The target is a bacterial acetyltransferase: MENIKIKKADLEDLELVGNLFNKYRIFYGQDSNLESSKKFIEERMVHNESVIFIIMKDSIIPLGFVQLYPSFSSVSMKRIWILNDLYVEESARKKGIGKSLMNKAKEFAFETGAKGLTLSTAIDNTTAQKLYEQSGYKRNEMFYHYSYFF

The starting antibody Fv, numbered sequentially along each chain (H: heavy, L: light; target residues have no prefix): VH: QVQLPESGPRLVKPSETLSLTCSVSGESINDDLVLWTWIRQHPGKGLEWIGNINFAGRTNYSPSLKTRLTISIDTSKNQFYLRLNSATAADTAVYYCAREGLFLGKGDSLHLVIGVWGQGTTVTVSS VL: DIVMTQSPLSLPVTPGEPASISCRSSQSLVDSDGGNSLDWYLQKPGQSPQLLIYLASSRASGVPDRFSGSGSGTYFTLKISRVEAEDVGVYYCMQALQVPRTFGQGTKVEIK

Folding the sequences together gives this model.
């Protein structure tokens, strides 16, 4: 792939990642807010609260991104990476870009000594479910997940 | 019906800076799947790609011009710009701005296509 | 830089006859997903270039079906099945695989 490359994103990539993140949020039913999207990404980068990989054509056309949040397994005493956001431009889908980003995330997780990666996806998102299962992820059926909101 | 009129001085003196503006109409320049592109054509000769810029200001430059070349963008004015420092007679050409868009066909590769060209503006570098 | 070489550089034609222009690249133009990143442009007298063919063989919108493109890898051909007077001008191939984009020298098609 001559000019399609994955890069670990930094502050120089904020405009590109911010725009992709805004599109990601719109995909999940949120109103467009580019400034808040950029600020959210900037804060994660500045505070080292996530790791982001961006895939670009010619180092200039953003095609997609993946964002990993750090976590831990206390029982294993190991790093866990949460693959929280995966987004590919609609015009670039079904070209293996999502799989490439997930492979990069797995490589990164391994290089950091992590136990593995976890993620969640909507029950009705069968396309994403197929991608994850074909990539070797196993669905967890053993636990209920509870939330409390203020 | 995207249109890309070029504007700027028609005559530039040697050693001065060649400066051109492309005003984009019919479409917002703020499109992350588009590259805004400069191309030139010397008298009686073929086409030479100069460089491009995306909505966020990231650029690619022709290696032969890179040391003298600046391409910039102002999304609030829907314009992008060419600056070529230290002009010489060899820079005399018709300058085109263009729209390089990402195209997707069924089963095809991701492909950037120069689908829209400006009308061109002639710049002469002469004393 | 990928060097693009066109042949012939001048092509006088009689209206109604076929025309063929070749384009050779110094390296393969096959993208990682199998597409040939080669585009054809026509610059009619006094006009800006216009896209004719993209991805070696796909006609741009509004381009008559007498224009066809073929080839792969390093060798590509543009054919006009029956040249019309409005087809005069300079034809350029361009590789779109990598930066910098590079054009062939151009083929001037004119009525003899």
């Amino acid at each position: 792939m001559e000019n399609i490359k994955i890069k670990k994103a930094d502050l120089e990539d904020l405009e590109l990642v911010g725009n992709l993140f805004n599109k990601y949020r719109i995909f999940y039913g949120q109103d467009s807010n580019l400034e808040s999207s950029k600020k959210f990404i900037e804060e994660r980068m500045v505070h080292n609260e996530s790791v982001i990989f961006i895939i670009m054509k010619d180092s200039i056309i953003p095609l997609g991104f993946v964002q990993l949040y750090p976590s831990f397994s206390s029982v294993s005493m190991k790093r866990i990476w949460i693959l929280n956001d995966l987004y590919v431009e609609e015009s670039a889908r079904k070209k293996g870009i999502g799989k490439s980003l997930m492979n990069k995330a797995k490589e990164f997780a391994f290089e950091t000594g992590a136990k593995g990666l976890t993620l969640s996806t909507a029950i009705d998102n069968t396309t994403a479910q197929k991608l994850y299962e074909q990539s070797g992820y196993k669905r967890n059926e053993m636990f209920y997940h509870y939330s409390y909101f203020f | 019906q995207v249109q890309l009129p070029e504007s700027g001085p028609r005559l530039v003196k040697p050693s001065e800076t060649l400066s051109l503006t492309c005003s984009v109409s019919g479409e917002s320049i703020n499109d992350d799947l588009v590259l805004w592109t400069w191309i030139r054509q010397h008298p009686g000769k073929g086409l030479e790609w100069i460089g491009n810029i995306n909505f966020a200001g990231r650029t690619n430059y022709s290696p032969s011009l890179k040391t003298r070349l600046t391409i910039s963008i102002d999304t609030s004015k829907n314009q992008f710009y060419l600056r070529l420092n230290s002009a010489t007679a060899a820079d005399t050409a018709v300058y085109y701005c263009a729209r390089e868009g990402l195209f997707l066909g069924k089963g095809d590769s991701l492909h950037l296509v120069i689908g829209v060209w400006g009308q061109g503006t002639t710049v002469t570098v002469s004393s | 830089d990928i060097v693009m070489t066109q042949s012939p550089l001048s092509l006088p034609v009689t209206p109604g006859e076929p025309a063929s222009i070749s384009c050779r690249s110094s390296q393969s133009l096959v993208d990682s997903d199998g597409g040939n990143s080669l585009d054809w442009y026509l610059q009619k007298p006094g006009q800006s270039p216009q896209l004719l063919i993209y991805l070696a063989s796909s006609r741009a919108s509004g381009v008559p079906d007498r224009f066809s493109g073929s080839g792969s890898g390093t060798y590509f051909t543009l054919k006009i099945s029956r040249v019309e007077a409005e087809d005069v001008g300079v034809y350029y191939c361009m590789q779109a695989l990598q930066v910098p984009r590079t054009f062939g020298q151009g083929t001037k098609v004119e009525i003899k």

All structures and binding effects here are computed rather than measured, so however plausible, they remain predictions.

## Round 1: Position H:107

With H:G107W, predicted affinity is far lower than for the starting design, which remains the current lead. In CDR-H3, H:Gly107 only grazes Lys95, and tryptophan does no more. The contacts do not explain the loss, though the loop may accommodate such bulk poorly.

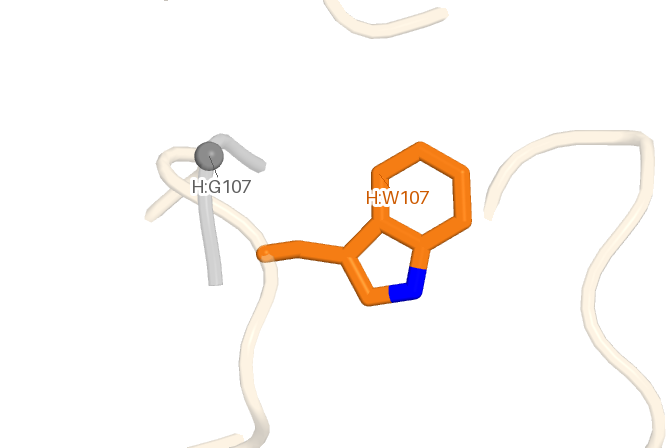
H:G107W, with the old binder overlaid on the new pose and no target residue near enough to draw; close-ups show old side chains gray, new ones orange and target residues blue. Only one of the repeated predictions is pictured each time, with dashes for its possible hydrogen bonds; the text follows the consensus of the predictions, so the two can differ.

## Round 2: Positions H:32 and H:110

H:D32I+H:L110G is predicted to bind much more weakly. H:Asp32 in CDR-H1 hydrogen-bonds to Asn19, forms a salt bridge with Lys23 and rests on Pro62, although it lies near the like-charged Glu89. H:Leu110 in CDR-H3 packs against Leu63 and Ala92. The variant has no reliable pose. Isoleucine's side chain cannot hydrogen-bond and glycine offers no side chain for packing, so either replacement could be responsible.

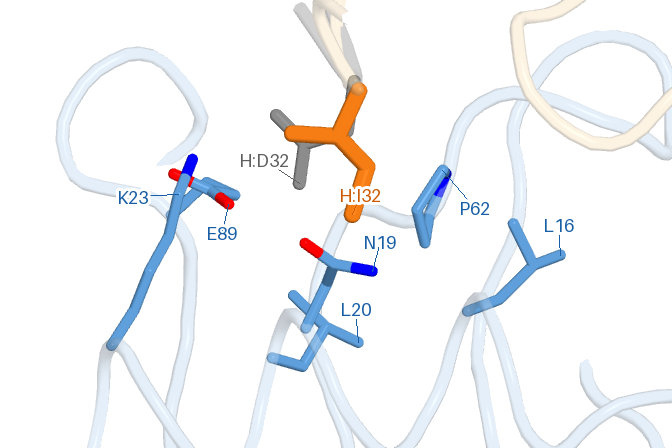
H:D32I with target Leu16, Asn19, Leu20, Lys23, Pro62 and Glu89.

## Round 3: Position H:55

H:F55V is computed to be strongly unfavorable. The ring of H:Phe55, in CDR-H2, lies against the helical residues Leu16 and Asn19. With valine, the complex cannot be modelled confidently. A short, branched side chain probably covers too little of this helix surface.

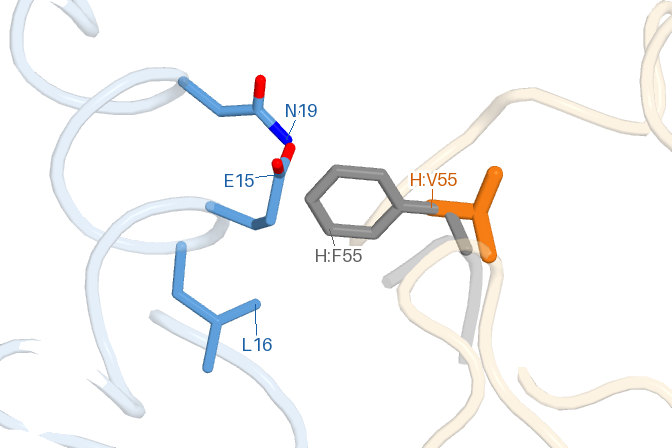
H:F55V with target Glu15, Leu16 and Asn19.

## Round 4: Position H:105

Predicted affinity decreases with H:G105Q. Neither glycine nor glutamine at this CDR-H3 position touches the target consistently, but H:Leu112 loses its packing against Ile61. The effect may therefore be indirect, passed along by a change in loop shape.

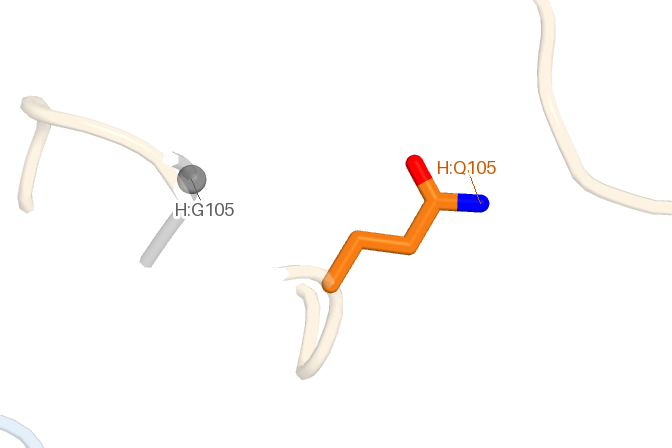
H:G105Q, with the old binder overlaid on the new pose and no target residue near enough to draw.

## Round 5: Positions H:60 and H:109

H:N60F+H:S109R is predicted to bind more tightly and becomes the current lead. In CDR-H2, H:Asn60 only brushes Asp58 and Ile60, whereas phenylalanine packs against Ile60, a natural hydrophobic partner. In CDR-H3, arginine just skims Lys95, as serine did. Elsewhere, H:Leu102 gains packing against Lys57, while L:Arg101 loses its salt bridge with Asp58. The new ring is a plausible contributor, but neither replacement is tested alone.

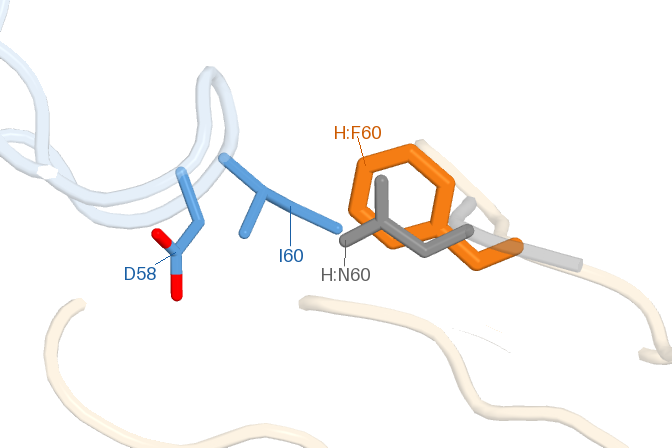
H:N60F with target Asp58 and Ile60.

## Round 6: Positions H:56 and H:102

For H:A56G+H:L102I, predicted affinity falls sharply. H:Ala56 in CDR-H2 sits against Glu15, and H:Leu102 in CDR-H3 against Lys57 and Ile61. No dependable pose emerges for the variant. The replacements look mild, yet one removes a contacting methyl group and the other reshapes a packed side chain; their effects cannot be separated.

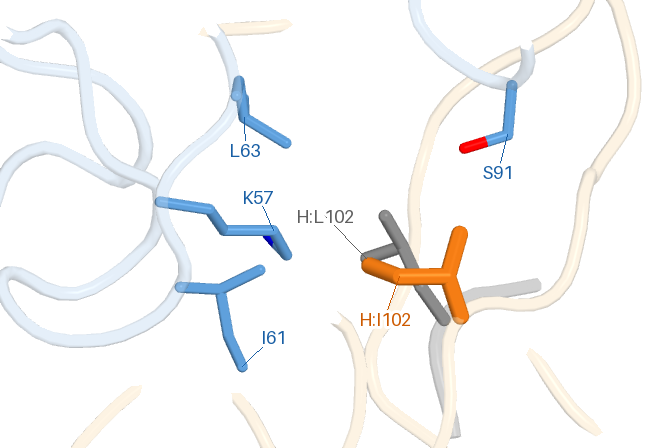
H:L102I with target Lys57, Ile61, Leu63 and Ser91.

## Round 7: Positions H:55 and H:112

H:F55Y+H:L112M is computed to be unfavorable. Tyrosine keeps the phenylalanine's packing against Leu16 and Asn19 and adds a hydrogen bond to the Glu15 backbone. Methionine in CDR-H3 meets Lys57 and Ile61, as leucine did. However, H:Asn54 loses its hydrogen bond to the Ile60 backbone, and H:Arg58 its salt bridge with Asp13. The added bond may come at the price of shifting CDR-H2.

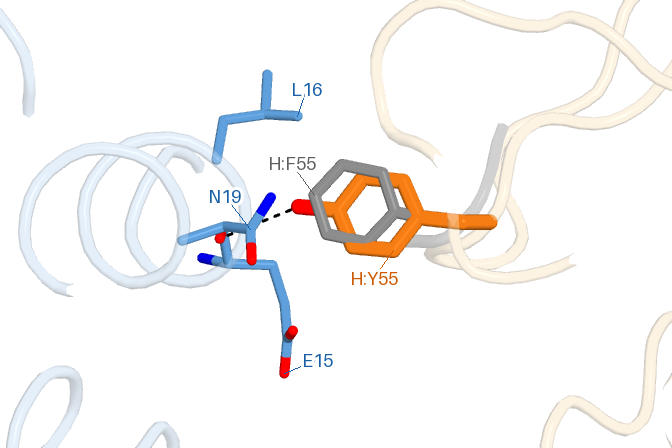
H:F55Y with target Glu15, Leu16 and Asn19.

## Round 8: Position H:102

H:L102Y is predicted to bind far more weakly than the current lead. Leucine's packing against Lys57 and Ile61 gives way to an uncertain pose, with no new contacts to interpret. A rigid ring may fit this stretch of target strand less well than leucine does.

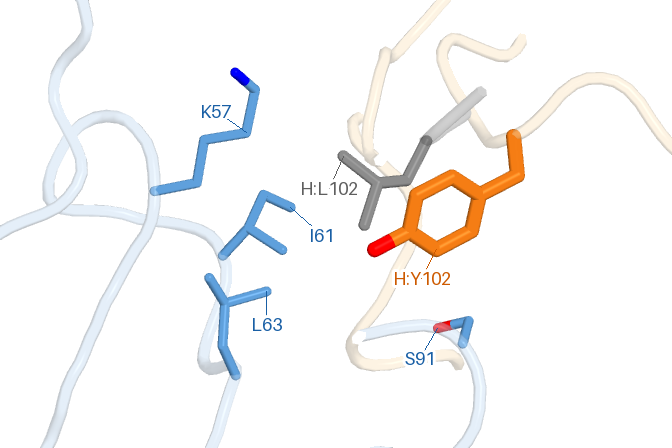
H:L102Y with target Lys57, Ile61, Leu63 and Ser91.

## Round 9: Positions H:58 and H:109

Predicted affinity is essentially unchanged by H:R58K+H:R109T, and the current lead stays. H:Arg58 in CDR-H2 forms a salt bridge with Asp13, hydrogen-bonds to the Ser59 backbone and packs against Ile60. Lysine retains only the packing, while H:Thr109 gives up arginine's glancing contact with Lys95. Those polar contacts may be worth little, or the two replacements may offset each other.

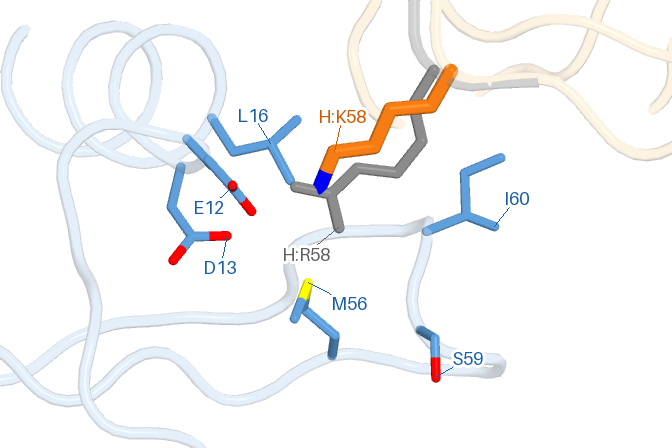
H:R58K with target Glu12, Asp13, Leu16, Met56, Ser59 and Ile60.

## Round 10: Positions H:103 and H:107

Predicted affinity increases with H:F103V+H:G107D, which becomes the current lead. Neither original CDR-H3 residue has a persistent target contact in the preceding lead. Valine makes none either, and aspartate only grazes Lys95. Elsewhere, the salt bridge between L:Arg101 and Asp58 returns. A better-seated loop or attraction toward Lys95 could help, but the direct contacts explain little, and neither replacement can be credited alone.

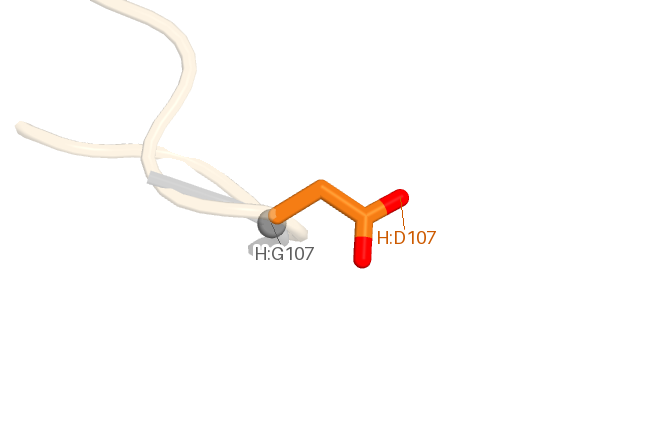
H:G107D, with no target residue near enough to draw.

## Round 11: Positions H:33 and H:102

H:L33Y+H:L102Y has a much lower predicted affinity. H:Leu33 in CDR-H1 packs against Glu89, and H:Leu102 against Lys57; with tyrosine at both, the pose is unreliable. Since H:L102Y alone was computed to be strongly unfavorable in round 8, this says little about tyrosine at H:33.

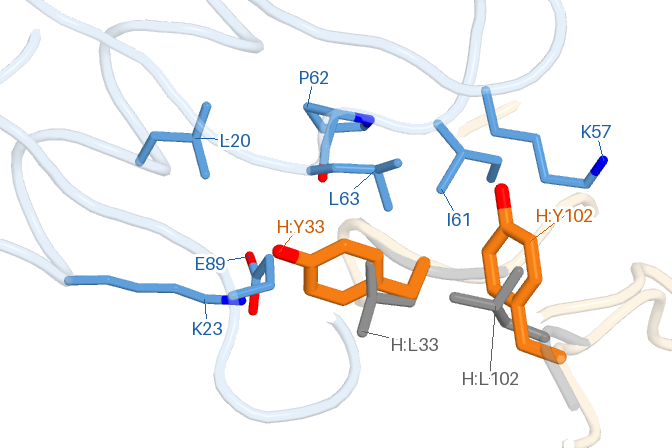
H:L33Y+H:L102Y overlaid on the earlier design's pose, with target Leu20, Lys23, Lys57, Ile61, Pro62, Leu63 and Glu89.

## Round 12: Positions H:32 and H:55

H:D32P+H:F55R is computed to be highly unfavorable, and no trustworthy pose results. Proline cannot reproduce aspartate's polar contacts with Asn19 and Lys23, and it constrains the backbone. Arginine puts a charge where phenylalanine covered Leu16 and Asn19. Both replacements affect contacts with the same helical surface, and either might cause the loss.

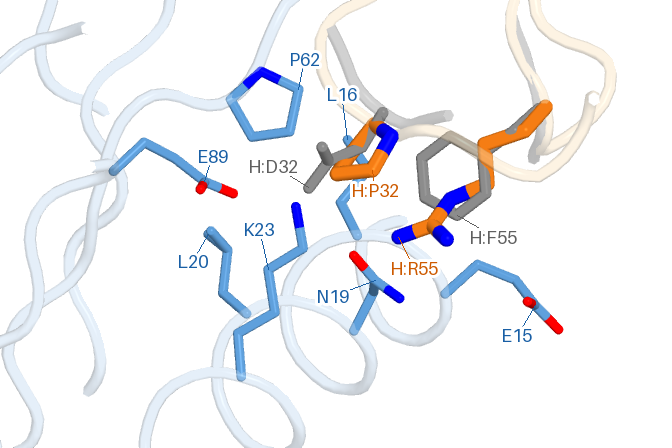
H:D32P+H:F55R with target Glu15, Leu16, Asn19, Leu20, Lys23, Pro62 and Glu89.

## Round 13: Position H:32

With H:D32S, the antibody is predicted to bind more tightly, giving a new current lead. Serine keeps aspartate's hydrogen bond to Asn19 and its packing against Pro62, and trades the Lys23 salt bridge for a hydrogen bond. Meanwhile, H:Leu110 gains packing against Ala92 and loses a backbone hydrogen bond to Lys57. The likely benefit is removing a negative charge near Glu89 while preserving hydrogen bonding. Isoleucine and proline, in their paired variants, removed the charge without offering those bonds.

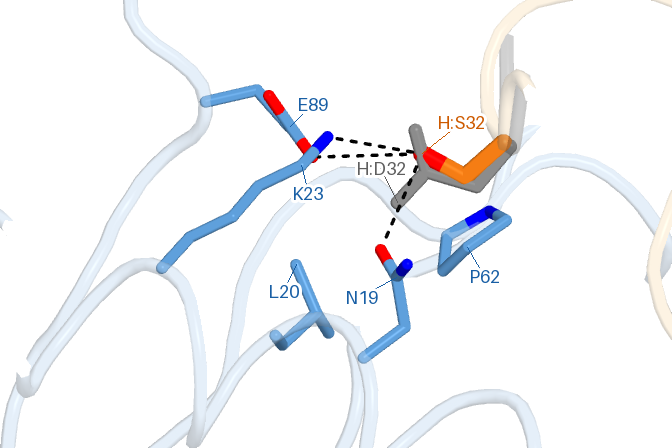
H:D32S with target Asn19, Leu20, Lys23, Pro62 and Glu89.

## Round 14: Position H:102

Predicted affinity is lower with H:L102W. Where leucine packs against Lys57, tryptophan also reaches Ile61 and Leu63 and hydrogen-bonds to Ser91. Yet H:Leu110 loses its contact with Leu63, and L:Ser32 its hydrogen bond to the Asn3 backbone. The large ring appears to make its contacts at the expense of existing ones.

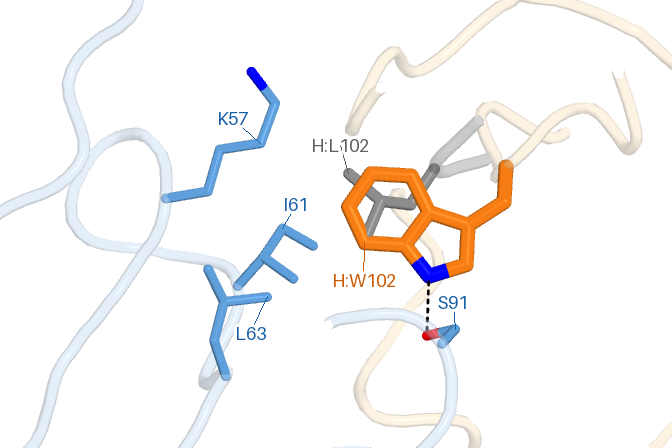
H:L102W with target Lys57, Ile61, Leu63 and Ser91.

## What the target favors

The best design is the round 13 lead, carrying H:D32S+H:N60F+H:F103V+H:G107D+H:S109R. It has a confidently modelled interface and is predicted to bind much more tightly than the starting design.

Its sequence: VH: QVQLPESGPRLVKPSETLSLTCSVSGESINDSLVLWTWIRQHPGKGLEWIGNINFAGRTFYSPSLKTRLTISIDTSKNQFYLRLNSATAADTAVYYCAREGLVLGKDDRLHLVIGVWGQGTTVTVSS VL: DIVMTQSPLSLPVTPGEPASISCRSSQSLVDSDGGNSLDWYLQKPGQSPQLLIYLASSRASGVPDRFSGSGSGTYFTLKISRVEAEDVGVYYCMQALQVPRTFGQGTKVEIK

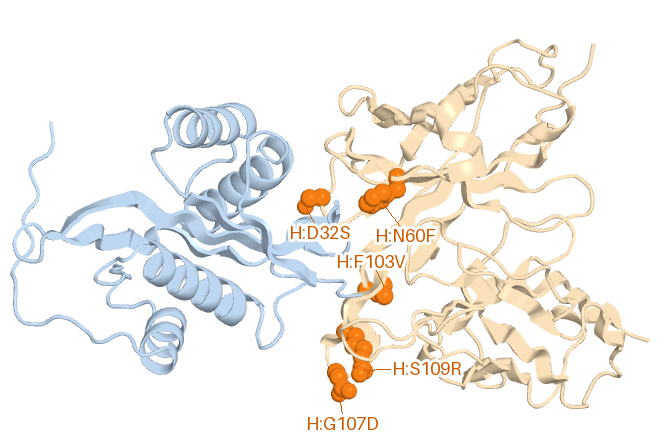
The final complex, with the target pale blue, the binder pale orange and side chains that differ from the start as orange spheres.

The predictions favor hydrophobic coverage of the target's strands: H:Leu35 and H:Phe60 against Ile60, H:Leu35 and H:Leu112 against Ile61, H:Leu102 and H:Leu112 against Lys57, and H:Leu110 against Leu63. On the helical surface, they favor phenylalanine at H:55 over Leu16 and Asn19, and a small, neutral hydrogen-bonding residue at H:32 between Asn19, Lys23 and Glu89.

Polar contacts complete the modelled interface. H:Asn54 bonds to the Ile60 backbone, L:Asp31 and L:Ser32 to Asn3, L:Asp33 to Lys94 and L:Arg101 to Asp58, though none of these binder positions is varied. H:58 appears to tolerate lysine as well as arginine.

The predictions argue against valine at H:55, tyrosine or tryptophan at H:102, glutamine at H:105 and tryptophan at H:107. They also favor checking the whole interface after each replacement, since a new contact can cost established ones elsewhere.